The target is the Tat pathway signal sequence domain protein from Paramesorhizobium deserti; the Tat pathway is known for carrying folded proteins across bacterial membranes. The binder is a minibinder of 94 residues. Every structure and every change in binding described here was computed by a model, and none was measured in an experiment.

Target sequence: MQHPMKTCRFLTAVLAFSLGAAGRAPAQETGSAPALNLELNALDTSDKGCRLTFVAANQLNAQLDKVTFEMVLFNTEERVERLALLDFKTLPAGKTKVRRFDLANIACDSISRILINDATECAGEGVAEGTCIKQLKTSSKSSVRFGI

Starting design: DLEEVLRFLDPDILRRIEAVRIFRDGDSLVIIILLRNDDDDDDDVREYPLVVIYAVEEGGRLVAYVYYNGRKLAEANFTESDVEELINYVRRRQ

Backbone model:
Amino acid sequence: MQHPMKTCRFLTAVLAFSLGAAGRAPAQETGSAPALNLELNALDTSDKGCRLTFVAANQLNAQLDKVTFEMVLFNTEERVERLALLDFKTLPAGKTKVRRFDLANIACDSISRILINDATECAGEGVAEGTCIKQLKTSSKSSVRFGI
Amino acid sequence: DLEEVLRFLDPDILRRIEAVRIFRDGDSLVIIILLRNDDDDDDDVREYPLVVIYAVEEGGRLVAYVYYNGRKLAEANFTESDVEELINYVRRRQ
Repeated sequence: MQHPMKTCRFLTAVLAFSLGAAGRAPAQETGSAPALNLELNALDTSDKGCRLTFVAANQLNAQLDKVTFEMVLFNTEERVERLALLDFKTLPAGKTKVRRFDLANIACDSISRILINDATECAGEGVAEGTCIKQLKTSSKSSVRFGI
Repeated sequence: DLEEVLRFLDPDILRRIEAVRIFRDGDSLVIIILLRNDDDDDDDVREYPLVVIYAVEEGGRLVAYVYYNGRKLAEANFTESDVEELINYVRRRQ
């Protein structure tokens, strides 16, 4: 009585090393919290003084029909030099707008910080009072500190 | 002393008060008095002449500094009650 030879092939478990292409984050979150993004993009010497460039990205899921920010400008001694109300006008939902404001009789290098002190206008259909401050996210691409 | 500061807030200044803003910046209390200006220079930028008053603790005492258009006009010793009285004084006028 001959025993049948059983050929047992053990497949060696190969640990798959994923040679990663740069992976995306493991989960893409749908809808980060609604925000109004306001970036101080540049300060440039102008013929009358200093030109401020802002990039405003409205991610609030609602149009802003009128937006005005009260900005406090600090000098290089960290004292209040100027207070300016900047009218961003209409900020359509999902759009990014670039706004430039010319400030007369001030050198750009005399500004150390811009404080967003208040939103004196923040109007839109379905937009709660205080939204433009409460949902505000700020950044700066300049050496000037910018924010709340 | 509070009266040194109040001398700069004469009736002509008081009649021009458009708004008052008060906030803390570090260890300083900052009082910004916006003065009415009938000049409408730009439809997307509006500015006002400013009186700025800082109440600052220095060396265990409270000192008020008064600035007008970026120039220091006065420096006076204050108490906390002087700060409260100053705030009430300017707010009654806005």

The starting design covered a patch of target strands with side chains from its own strands and one loop. In strand 1, the binder's R21 paired with the target's E70, F23 lay against F74 and L115, and D25 touched F74 and formed a salt bridge with R113. In strand 2, I32 rested on V72, V80 and L83, with L34 also on L83. In the loop, D44 and R46 made backbone-to-backbone hydrogen bonds with the target's D87 and L85. The D44 side chain also paired with R99 and touched F101, V45 covered L86 and F101, and E47 paired with R82 beside A84. In strand 3, L50 sat over R82 and L83, V52 met V80, and Y54 lay on R79 while its side chain bonded to the backbone of V80. Y67, in strand 4, also rested on R79. This was the first template.

When R to M at position 21, E to A at position 47 and L to F at position 50 were introduced into the template, predicted binding declined sharply. The template stayed as it was. The model found no reliable placement for this variant, so its new contacts can't be read. The first two mutations removed charges that had paired with the target's E70 and R82, which may have contributed. F50 stayed hydrophobic but was bulkier than L50.

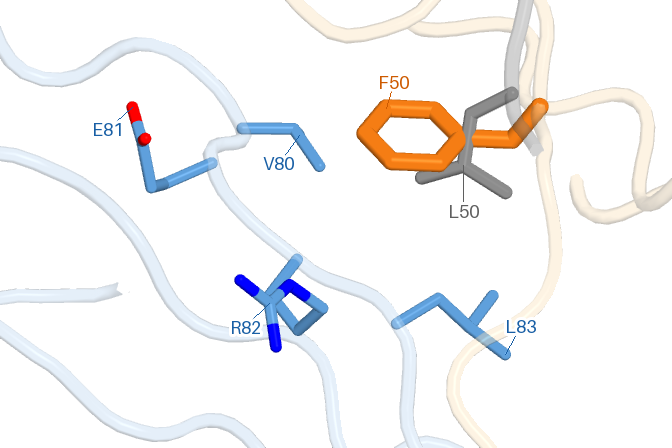
L to F at position 50 beside the target's V80, E81, R82 and L83, with the old side chain in gray, the new one in orange and the target's residues in blue. Only one of the repeated predictions is pictured each time, with dashes for its possible hydrogen bonds; the text counts only contacts that most of the models share.

The next variant carried R to Y at position 21 and D to R at position 44. My guess, following the model, is that the pair weakens binding by a wide margin; the template was kept. Again the predicted position was too uncertain to interpret. In the template, D44 had faced the target's R99, so an arginine there probably set two positive charges near each other. Y21 also lacked the charge that R21 had offered E70.

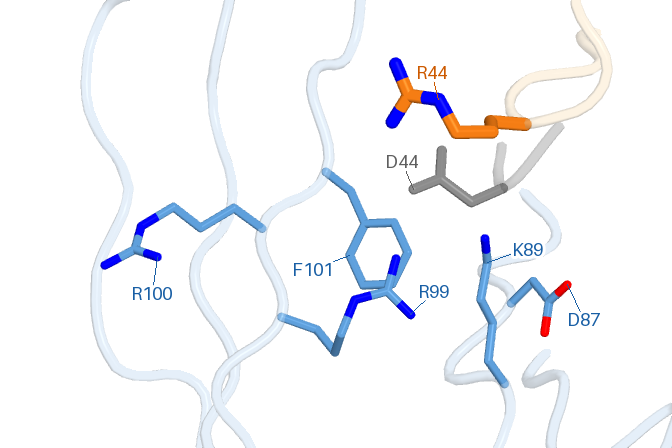
D to R at position 44, laid onto the earlier design's pose, near the target's D87, K89, R99, R100 and F101.

Here D to H at position 25, I to K at position 32 and E to A at position 47 lowered predicted binding greatly, and the template went on unchanged. No dependable pose came out. I32 had rested among the target's V72, V80 and L83, all hydrophobic, and a charged lysine is likely a poor match for them. The variant also gave up the acids that had paired with R113 and R82, so the blame can't be assigned to one mutation.

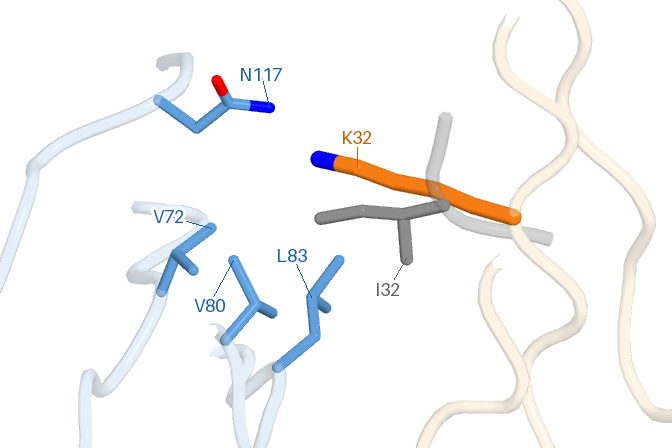
I to K at position 32 beside the target's V72, V80, L83 and N117.

The mutant with D to E at position 44, R to S at position 46 and L to E at position 50 should, by the model's estimate, bind the target far less avidly than the template, which therefore stood. Its pose was not trustworthy either. D to E kept the negative charge, and R46 had held L85 through its backbone. The most drastic change in chemistry was at position 50, where an acid replaced a leucine that had covered L83, and that may be the main fault.

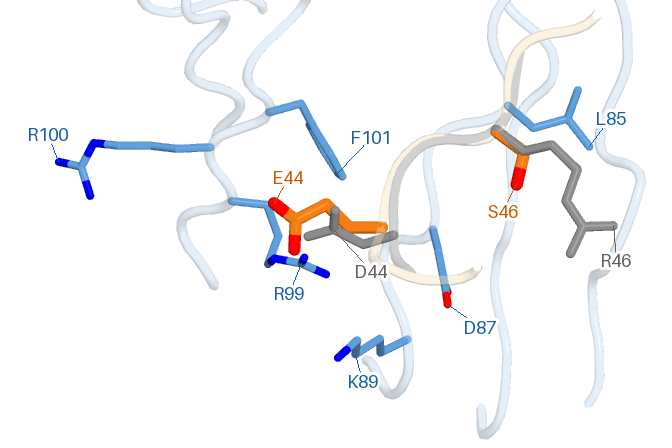
D to E at position 44 and R to S at position 46 near the target's L85, D87, K89, R99, R100 and F101.

What R to S at position 21, F to D at position 23 and Y to F at position 67 did to predicted binding, relative to the template, was reduce it heavily. The template was retained. This time there was a pose to read, and the binder had shifted. S21 now lay against the target's F10, and D23 only grazed T7. D25 lost both F74 and its salt bridge with R113, and I32 lost V72. E47 gained contacts with R82 and L103 and a side-chain hydrogen bond to the backbone of A104. F67 still rested on R79. Perhaps the small, polar or charged replacements in strand 1 could no longer hold the original position.

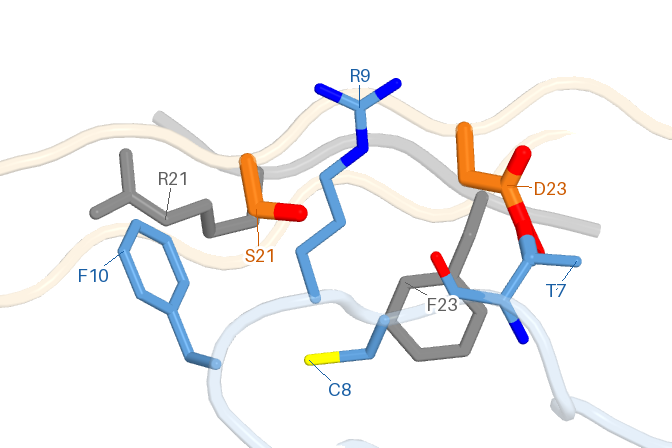
F to D at position 23 and R to S at position 21, with the old binder laid onto the new pose, near the target's T7, C8, R9 and F10.

Binding with V to S at position 45, E to M at position 47 and Y to F at position 48 was predicted to worsen markedly, so the template did not change. S45 kept only faint contact with L86 and F101. M47 touched L73, R82, A84 and L103 but could not form the salt bridge with R82. F48 gained a backbone hydrogen bond with L83 and sat on L83 and L85, while L50 picked up E81. Meanwhile R21 no longer lay against E70, and F23 lost F74 and L115. New hydrophobic contacts apparently did not make up for those losses.

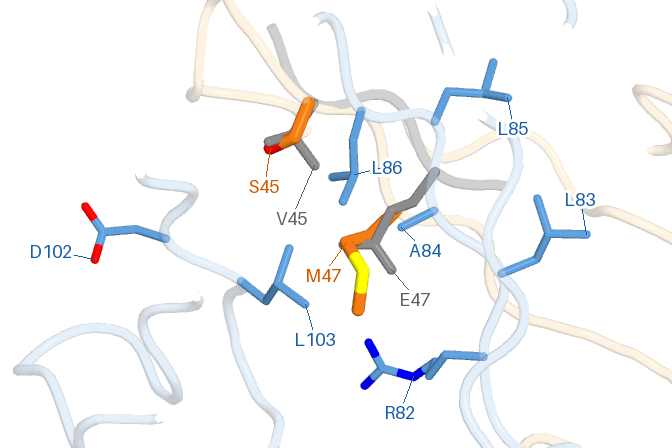
E to M at position 47 and V to S at position 45 beside the target's R82, L83, A84, L85, L86, D102 and L103.

When D to Q at position 25, L to K at position 50 and Y to F at position 67 entered the template, binding was predicted to drop far below it. The template was carried on. The model could not place the variant with confidence. K50 would probably have brought a positive charge close to the target's R82, where the template had a leucine. Q25, being neutral, could not replace the salt bridge with R113.

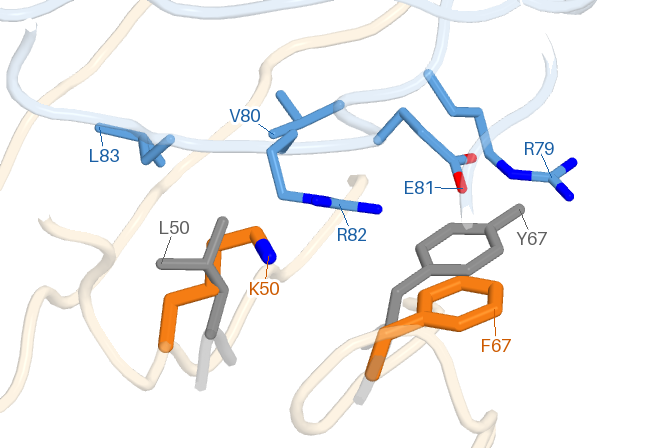
L to K at position 50 and Y to F at position 67 near the target's R79, V80, E81, R82 and L83.

Another variant combined R to M at position 46, Y to R at position 48 and Y to F at position 54. My guess, from the computed ranking, is that together they weaken binding strongly, and the template remained. Yet most contacts survived. M46 kept its backbone hydrogen bond with L85, and position 48 had only marginal contact before and after. F54 lay on R79 and V80 but, without the tyrosine hydroxyl, lost the side-chain bond to the backbone of V80. That loss may matter, though it hardly seems enough to explain so large a fall.

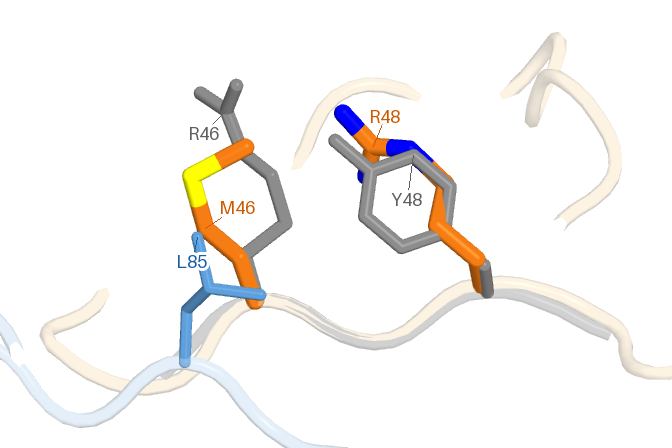
R to M at position 46 and Y to R at position 48 near the target's L85.

Here D to E at position 44 and E to V at position 47 lowered predicted binding, clearly but less drastically than in the variants above. The template held its place. E44 kept the backbone bond with D87 and the salt bridge with R99, and added one with K89. V47 touched R82 and L103 but had no charge to pair with R82. Y48 gained contacts with L83 and L85, while F23 lost F74 and L115 and D25 lost F74. The missing charge at position 47 is a plausible cause, not a proven one.

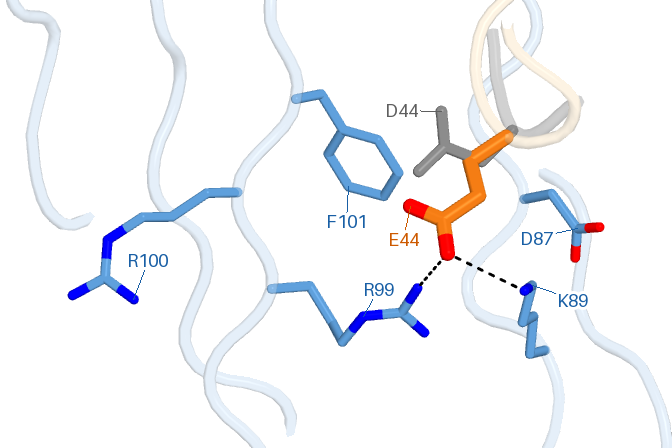
D to E at position 44 near the target's D87, K89, R99, R100 and F101.

The mutant with F to I at position 23 and V to I at position 30 should, according to the model, bind the target more avidly than the template, and it became the new template. I23 kept L115 and exchanged F74 for N117. V30 had only brushed V80, whereas the slightly larger I30 rested on F74. D25 no longer touched F74 but kept its salt bridge with R113. The two isoleucines may share the hydrophobic surface better than the old pair did, but they were never separated.

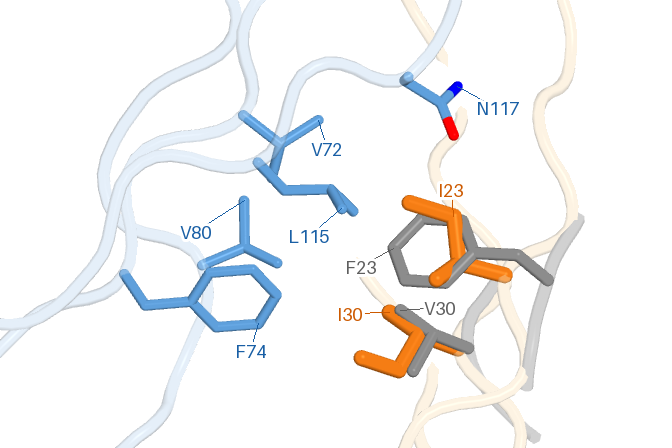
F to I at position 23 and V to I at position 30 near the target's V72, F74, V80, L115 and N117.

What S to R at position 28, V to I at position 45 and L to R at position 73 did to predicted binding, relative to the template, was improve it. All three were carried forward. R28 formed a side-chain hydrogen bond to the backbone of the target's E78, where S28 had made no lasting contact. I45 kept L86 and F101 and reached L103 as well. Position 73 had no steady contact before or after. The longer side chains at 28 and 45 likely helped, though their shares can't be told apart.

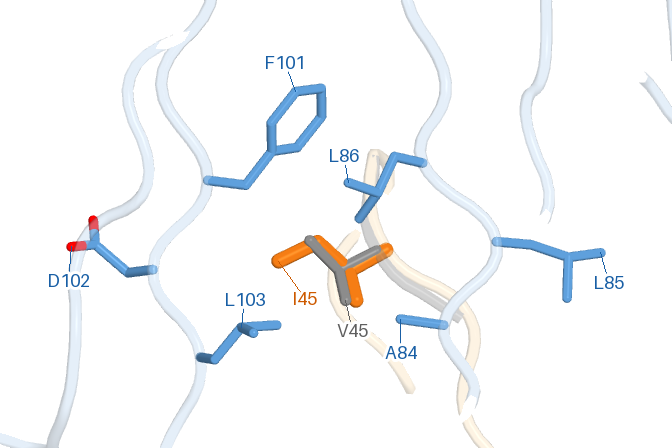
V to I at position 45 beside the target's A84, L85, L86, F101, D102 and L103.

Binding with I to L at position 32, L to H at position 50 and Y to H at position 54 was predicted to worsen severely, and the template was left alone. L32 kept V80 but lost V72 and L83. H50 touched V80 and R82 but not L83, and H54 stayed on R79 without the bond to the backbone of V80. The polar histidine was probably a weaker cover for this greasy surface than L50.

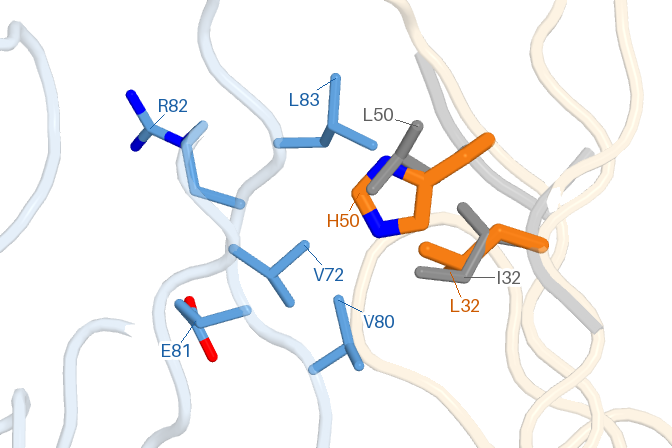
L to H at position 50 and I to L at position 32 near the target's V72, V80, E81, R82 and L83.

When I to W at position 32, D to G at position 44 and V to N at position 52 were put into the template, predicted binding fell steeply. The template persisted, and no pose could be relied on. Glycine has no side chain with which to pair with R99, which may be part of the problem. The much larger W32 and the polar N52 replaced residues that had met V80, so they remain suspects too.

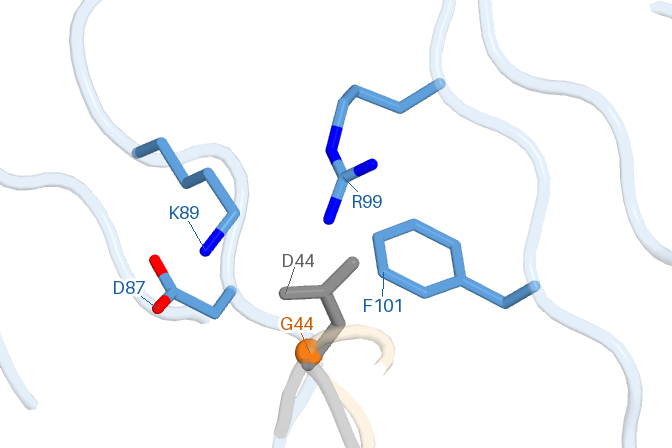
D to G at position 44 near the target's D87, K89, R99 and F101.

A further variant had I to F at position 30 and E to G at position 47. My guess, on the model's evidence, is that the pair weakens binding, plainly though not drastically; the template stayed. F30 covered F74, R79 and V80, I23 gained V72, and R28 formed a salt bridge with E78. Against that, I32 lost V72 and L83, Y54 lost its bond to the backbone of V80, and G47 merely skimmed L83. Losing the charge that had paired with R82 may have outweighed the wider contact of F30.

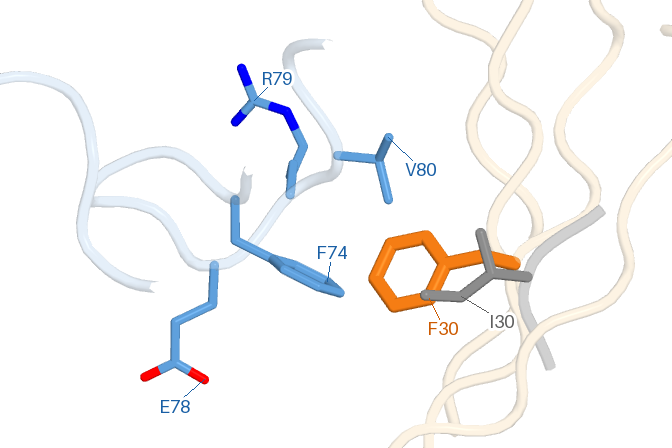
I to F at position 30 near the target's F74, E78, R79 and V80.

Here I to H at position 45, E to I at position 47 and G to V at position 70 lowered predicted binding by a large amount, leaving the template in force. The modelled placement was unreliable. H45 was more polar than the isoleucine that had covered L86, F101 and L103, and I47 could not pair with R82. Either may have hurt. G70 had made only slight contact with R79, so the effect of V70 is unclear.

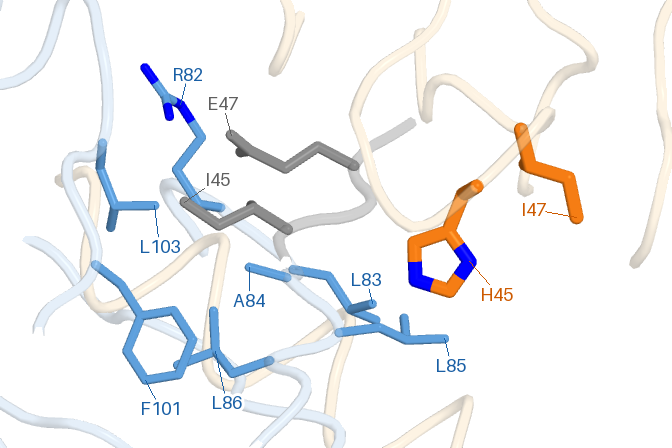
I to H at position 45 and E to I at position 47, laid onto the earlier design's pose, near the target's R82, L83, A84, L85, L86, F101 and L103.

The mutant with D to E at position 44, I to V at position 45 and N to D at position 69 should, by prediction, bind the target about as well as the template, which was not replaced. E44 kept the backbone bond with D87 and the pairing with R99, and added K89. V45 gave up L103 but kept L86 and F101. Position 69 had no steady contact in either design. Keeping the acid at 44 probably preserved what mattered there, although small gains and losses could have cancelled.

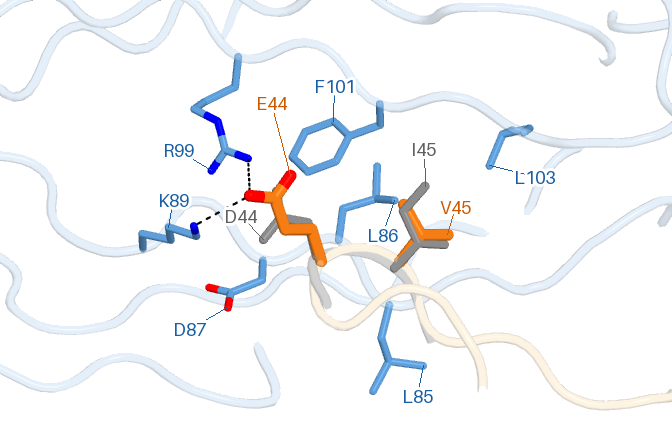
D to E at position 44 and I to V at position 45 near the target's L85, L86, D87, K89, R99, F101 and L103.

What I to V at position 32, R to L at position 46 and Y to F at position 48 did to predicted binding, relative to the template, was essentially nothing, and the template was kept. V32 only grazed L83, a real loss of contact. L46 kept the backbone bond with L85 and also lay against that residue, while F48 stayed marginal. The extra hydrophobic contact from L46 may have offset the loss at 32.

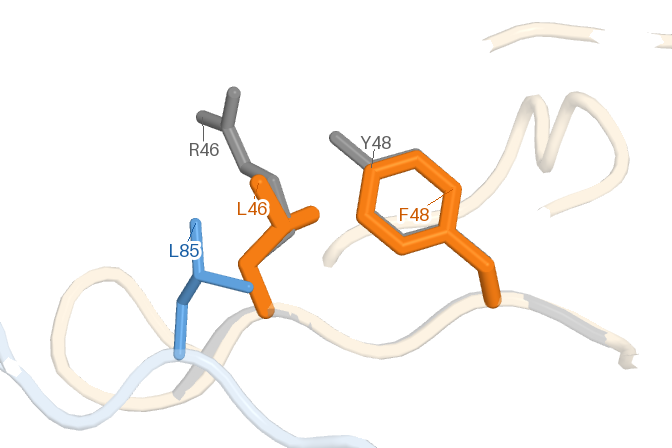
R to L at position 46 and Y to F at position 48 near the target's L85.

The best design overall was therefore the template formed by S to R at position 28, V to I at position 45 and L to R at position 73, on top of F to I at position 23 and V to I at position 30. It was predicted to bind better than the starting design.

Final design: DLEEVLRFLDPDILRRIEAVRIIRDGDRLIIIILLRNDDDDDDDIREYPLVVIYAVEEGGRLVAYVYYNGRKRAEANFTESDVEELINYVRRRQ

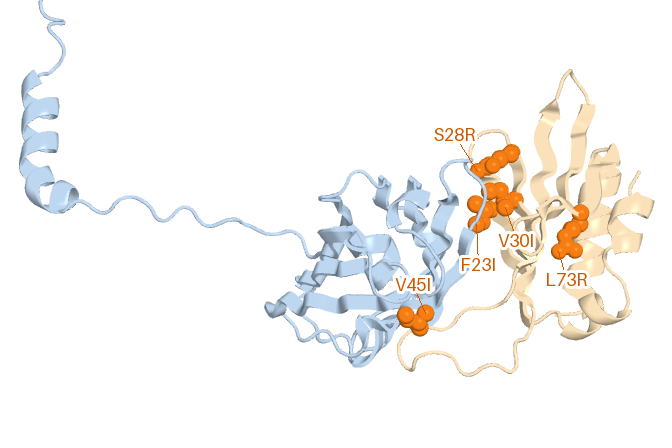
The whole final complex, with the target in pale blue, the binder in pale orange and the side chains that differ from the start shown as orange spheres.

What does this target want from a binder? The predictions favor hydrophobic side chains over its greasy strands: isoleucine at 23 and 30, isoleucine or valine at 32 and 45, leucine at 50 and valine at 52. They also favor charges that match the target's own: R21 for E70, D25 for R113, an acid at 44 for R99, and E47 for R82. Every variant that changed E47 was predicted to do worse, whether the replacement was A, M, V, G or I, but never with that mutation alone. Y54, with its bond to the backbone of V80, and R28, with its bond to the backbone of E78, also look worth keeping. Position 46 seems to work mainly through its backbone, since leucine was tolerated there alongside two other changes.

The things to avoid are charged or polar residues at 23, 32, 45, 50 and 52, and the loss or reversal of charge at 21, 25, 44 and 47. Size needs care as well, because F50 and W32 both appeared in variants with large predicted losses. Nearly all of these lessons come from mutations made together, so they are best held as leanings until each change is tested alone.